Student: What is the target, and where does the binder sit on it?

Tutor: It is a phage integrase from Actinobacillus minor, possibly just one domain of it. The site consists mostly of strands, with some adjoining loops. Nothing here has been made or tested: structures and outcomes alike are predictions.

Student: Here is the target sequence: MKIKNAKPKAKDYSLFDGYNLHLLIKPNNSKLWKFIYQSPETGKRIKLSLGKYPFKTLTEAREEARNYYKLLSDGICPKTHLE

And here is the starting 91-residue minibinder: SWRMLRRYGKIFKPLTKEVNRVGREFDAGEGGYTLDDIVKVYNEVDRAWDEFDKEVEKMPKEEEKMKMVRKLRKNQNKNIDILERIIKELQ

How do they meet?

Tutor: Through the binder's second and third helices. Its acidic D46, D50 and E57 form salt bridges with the target's basic K44, R45 and K47, while its V39, Y42 and I87 gather around target F16. Each step makes one replacement in the parent sequence, the best design so far.

Student: What does R73H do, in the third helix?

Tutor: Predicted affinity decreases. The arginine lies against target G43 and K44, whereas with histidine there is no reliable pose. The shorter side chain may lack the necessary reach, but that is only an inference.

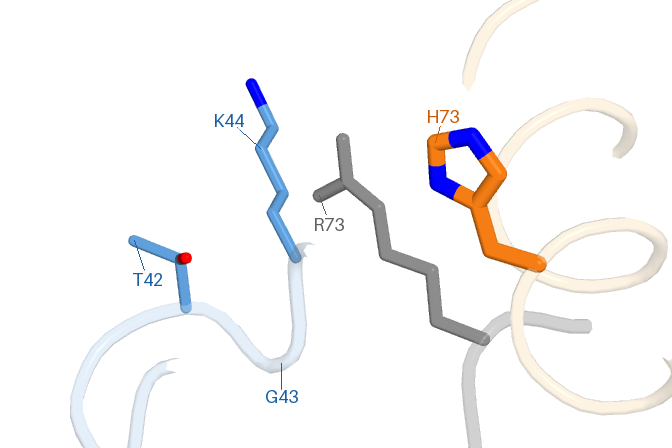
R73H near target T42, G43 and K44, with the old side chain gray, the new one orange and target residues blue. The close-ups each come from a single predicted structure, whose polar contacts are dashed; a bond that most other predictions lack is treated as absent in the text.

Student: And K88M, further along that helix?

Tutor: It is a better predicted binder and becomes the parent sequence. The lysine has no lasting contact, but methionine settles against target F16, D17 and G18. A flexible, nonpolar chain plausibly suits this aromatic ring and the backbone beside it. Binder W49 also gains contact with target Q38.

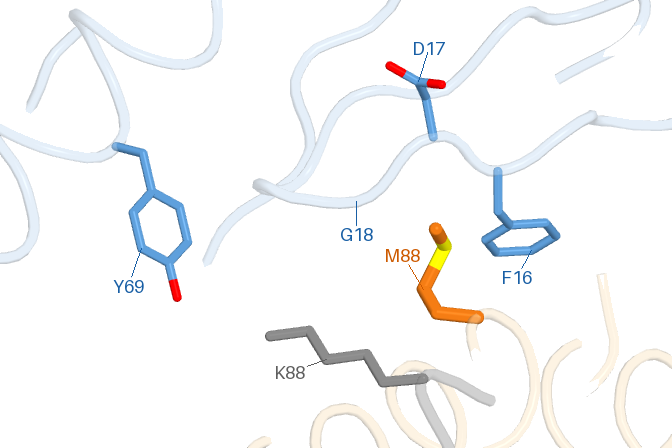
K88M with target F16, D17, G18 and Y69.

Student: What about D50K, in the second helix?

Tutor: Predicted affinity decreases sharply. The aspartate forms a salt bridge with target K47, and the lysine variant cannot be placed with confidence. Putting a positive charge opposite another probably turns attraction into repulsion.

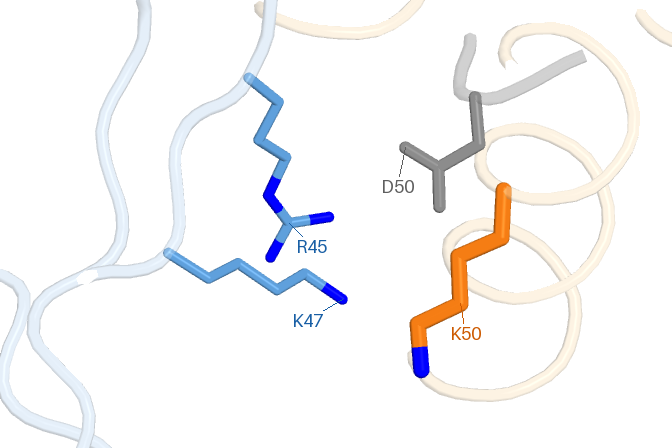
D50K beside target R45 and K47.

Student: How does V39H fare, earlier in that helix?

Tutor: It is superior by the score, so it joins K88M in the parent sequence. Valine only grazes target F16. Histidine rests on target L15 and hydrogen-bonds to the F16 backbone, something a hydrocarbon side chain cannot do.

The surroundings adjust too. Binder Y42 leaves target F16 and hydrogen-bonds to target H22, binder N43 meets target Y13, and binder W49 loses target Q38. The benefit may come from this whole arrangement.

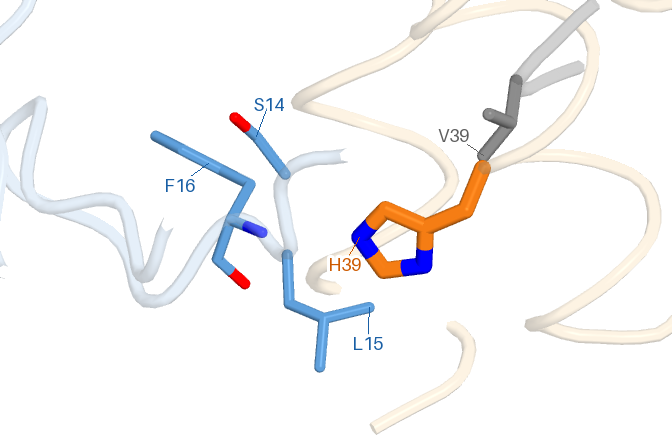
V39H with target S14, L15 and F16.

Student: What happens with I87D, in the third helix?

Tutor: That makes a far poorer predicted binder. Both side chains touch target F16, but isoleucine offers the ring a nonpolar surface, while aspartate brings a charge that is probably costly to shield from water. Binder H39 also loses target L15 and F16, and binder N43 loses target Y13.

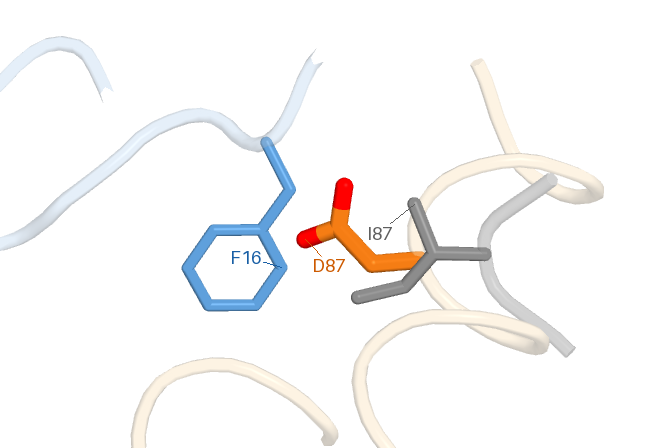
I87D next to target F16.

Student: And D53A, in the second helix?

Tutor: Predicted affinity decreases by a wide margin. The aspartate only brushes target K44 and R45, yet with alanine the binder shifts, bringing position 53 against target F55. Binder N77 loses target Q38, and binder I80 loses target R45. Such light contact does not explain so large an effect, though the negative charge may help align the helix with the basic patch.

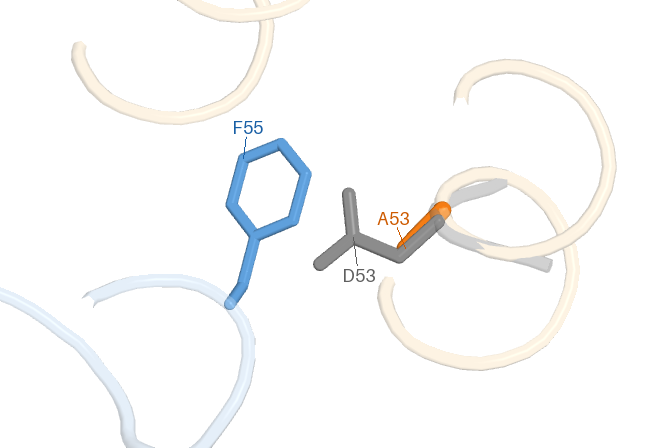
D53A and target F55, with the old binder laid onto the new pose.

Student: What does H39E give?

Tutor: A design that is far inferior by the score. Histidine's packing on target L15 and its hydrogen bond to the F16 backbone both disappear, and glutamate finds no stable partner. It has no ring and normally cannot donate a hydrogen bond, either of which could matter.

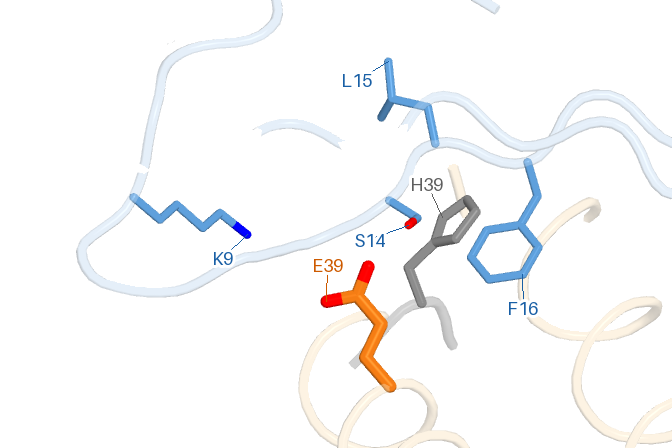
H39E with target K9, S14, L15 and F16.

Student: How about D50Q?

Tutor: Predicted affinity is essentially unchanged, and the parent sequence keeps D50. Glutamine exchanges the salt bridge to target K47 for a hydrogen bond. Binder W49 regains target Q38, and binder D53 bonds to the backbone of target R45. Taken with D50K, this suggests that a neutral polar partner can serve here, while a positive one cannot.

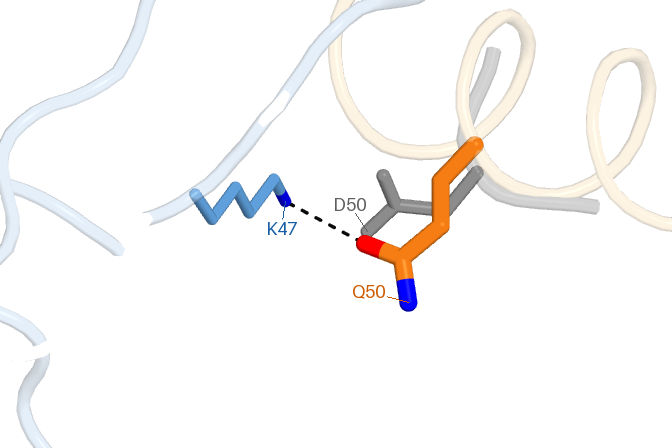
D50Q beside target K47.

Student: What comes of N43D, in the second helix?

Tutor: It is a poorer predicted binder. Asparagine lies against target Y13 and hydrogen-bonds to the backbone of target S14; aspartate holds neither contact. The two are almost the same shape, so the added charge or the missing amide donor is the likely cause. Binder R47 also loses its bond to the backbone of target D12, although binder D36 gains a salt bridge with target K9.

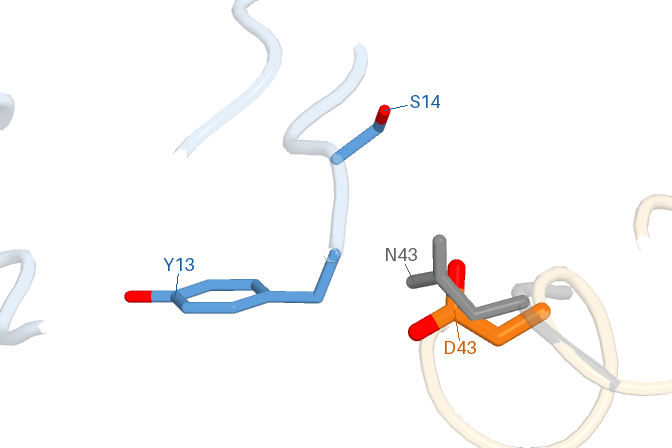
N43D near target Y13 and S14.

Student: And N43T?

Tutor: Predicted affinity decreases. Threonine is neutral and can donate a hydrogen bond, yet it keeps neither target Y13 nor S14, perhaps because its hydroxyl falls short. Binder H39 loses its contacts with target L15 and F16, and binder Y42 trades its bond to target H22 for packing on F16. New contacts from binder D36 and W49 do not make up the difference.

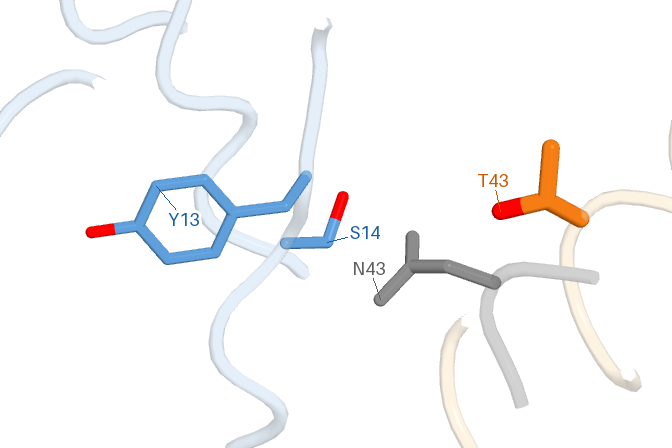
N43T near target Y13 and S14.

Student: What is the effect of H39W?

Tutor: By the score, it is inferior to the parent sequence. Tryptophan spreads over target S14, L15 and F16 but lacks histidine's backbone hydrogen bond. Binder N43 loses target Y13 and S14, and binder Y42 loses its bond to target H22. The larger ring seems to add surface at the expense of its neighbours' fit.

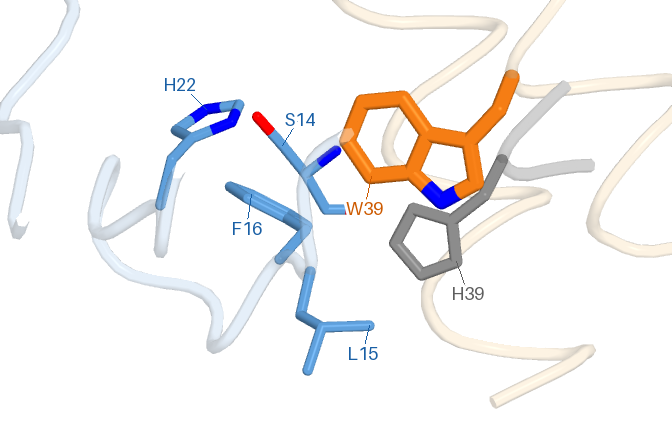
H39W with target S14, L15, F16 and H22.

Student: What about D46E, in the same helix?

Tutor: The result is a poorer predicted binder. Aspartate bridges both target R45 and K47, whereas glutamate pairs with R45 alone. The charge is the same, so the extra methylene presumably moves it out of position between the two. Binder Y42 regains target F16, without offsetting the loss.

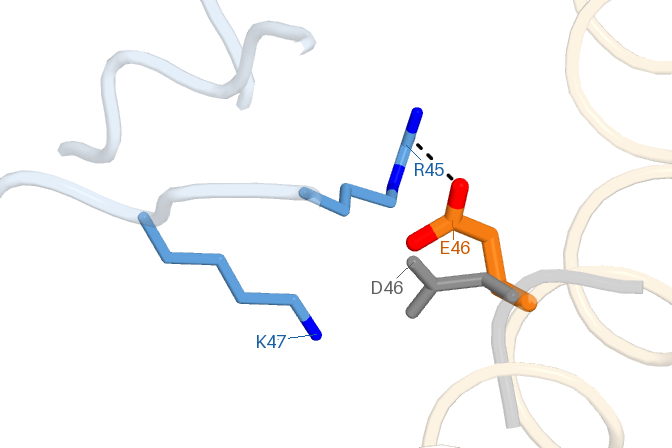
D46E beside target R45 and K47.

Student: How does M88W do?

Tutor: Predicted affinity decreases. Tryptophan keeps methionine's contacts with target F16 and D17 but misses G18. Binder H39 moves from target L15 and F16 to Y13 and S14, and binder Y42 loses its bond to target H22, while binder D36 pairs with target K9. A bulky, rigid ring may fit this spot less readily than a flexible chain.

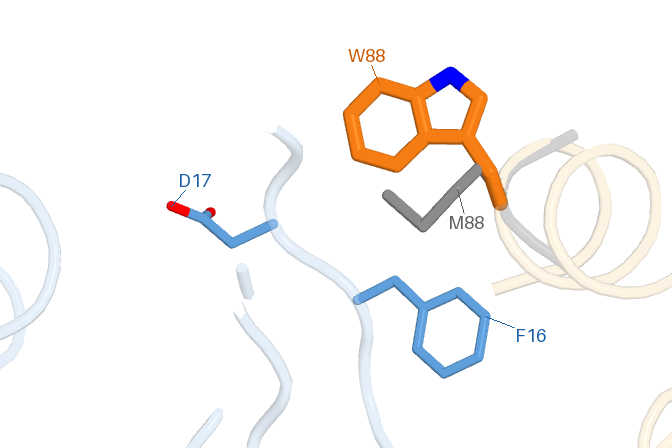
M88W with target F16 and D17, the old binder laid onto the new pose.

Student: And N43I?

Tutor: It is inferior by the score. Isoleucine cannot make asparagine's hydrogen bond to target S14, and it does not hold on to target Y13 either. As with threonine, binder H39 loses target L15 and F16, and binder Y42 its bond to target H22. Gains elsewhere, including a bond from binder E84 to H22, fall short.

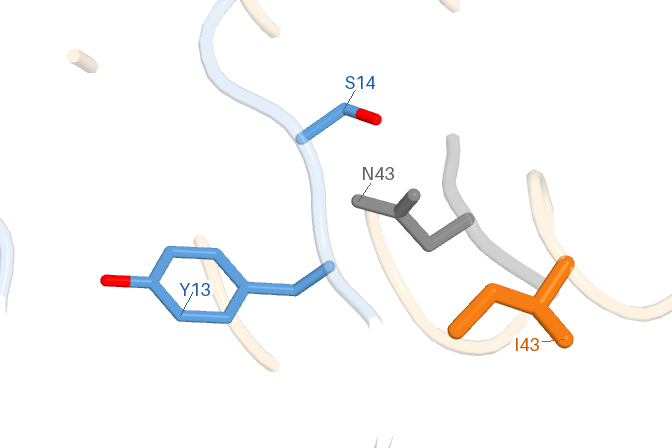
N43I near target Y13 and S14.

Student: What does N43S do?

Tutor: Predicted affinity decreases steeply. Serine keeps no contact with target Y13 or S14. Binder H39 leaves target L15 and F16 to bond with the S14 backbone, and the bond from binder Y42 to target H22 goes. The contacts do not show why serine fares worse than threonine, but all these replacements suggest that asparagine's amide has the reach and bonding pattern for this strand.

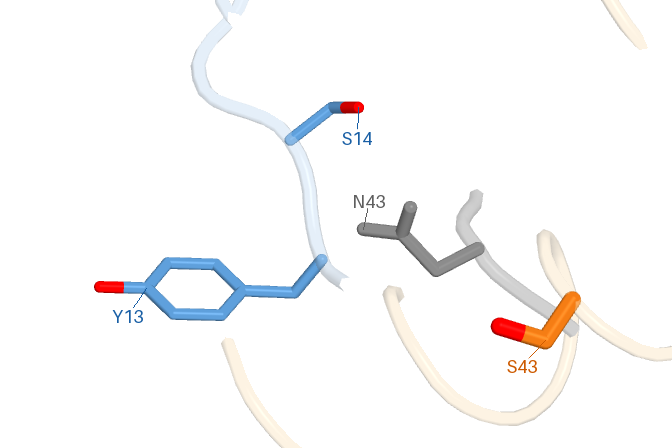
N43S near target Y13 and S14.

Student: What happens with D81K, in the third helix?

Tutor: Predicted affinity increases, and the replacement is carried into the parent sequence. Aspartate has no persistent target contact, and lysine only skims target N20. That hardly explains the gain; an effect of charge or helix stability is possible.

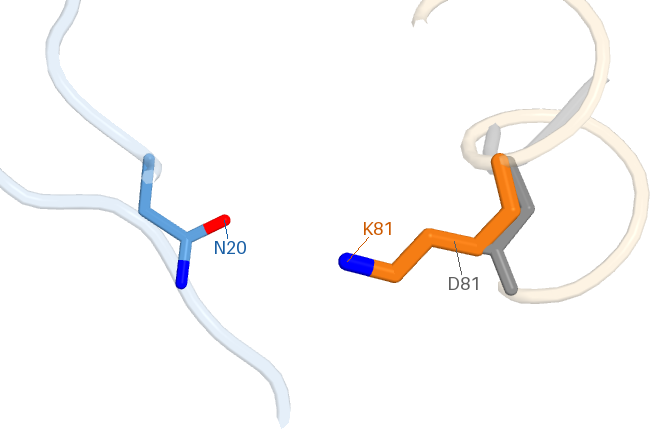
D81K near target N20.

Student: And R73Q?

Tutor: It is a poorer predicted binder, so arginine stays. Glutamine touches target G43 and hydrogen-bonds to its backbone, but gives up arginine's contact with target K44, which binder D53 now meets. Since histidine also does worse, arginine's length or charge appears to matter here.

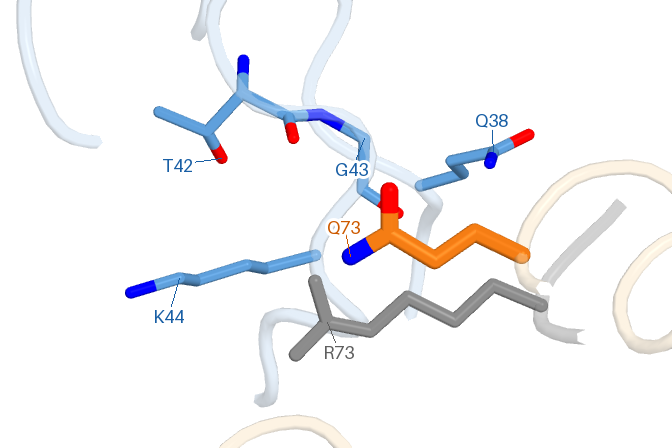
R73Q with target Q38, T42, G43 and K44.

Student: Which design is best overall?

Tutor: The one carrying V39H/D81K/K88M, a far better predicted binder than the start, with a confidently modelled interface. Its sequence is: SWRMLRRYGKIFKPLTKEVNRVGREFDAGEGGYTLDDIHKVYNEVDRAWDEFDKEVEKMPKEEEKMKMVRKLRKNQNKNIKILERIIMELQ

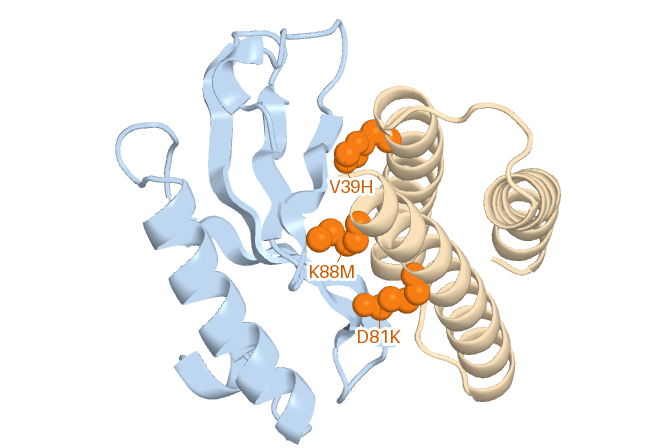
The final complex, with the target pale blue, the binder pale orange and the side chains that differ from the start as orange spheres.

Student: So what does this target want from a binder?

Tutor: Along the target strand from Y13 to F16, the predictions favor side chains that both pack and hydrogen-bond to the backbone: binder H39 and N43, with Y42 bonding to target H22 nearby. Around target F16, they favor nonpolar isoleucine at binder position 87 and methionine at 88.

Opposite the target's basic K44, R45 and K47, they favor aspartate at binder positions 46 and 53, and aspartate or glutamine at 50. Arginine is preferred at 73 and, for unclear reasons, lysine at 81. Binder W49, E57, N77 and I80 also contribute contacts, though no step replaces them.

The predictions argue against a positive charge at binder position 50, acids at 39, 43 or 87, tryptophan at 39 or 88, and alanine at 53. Even conservative replacements such as D46E are disfavored, apparently because a side chain's placement matters as much as its chemistry.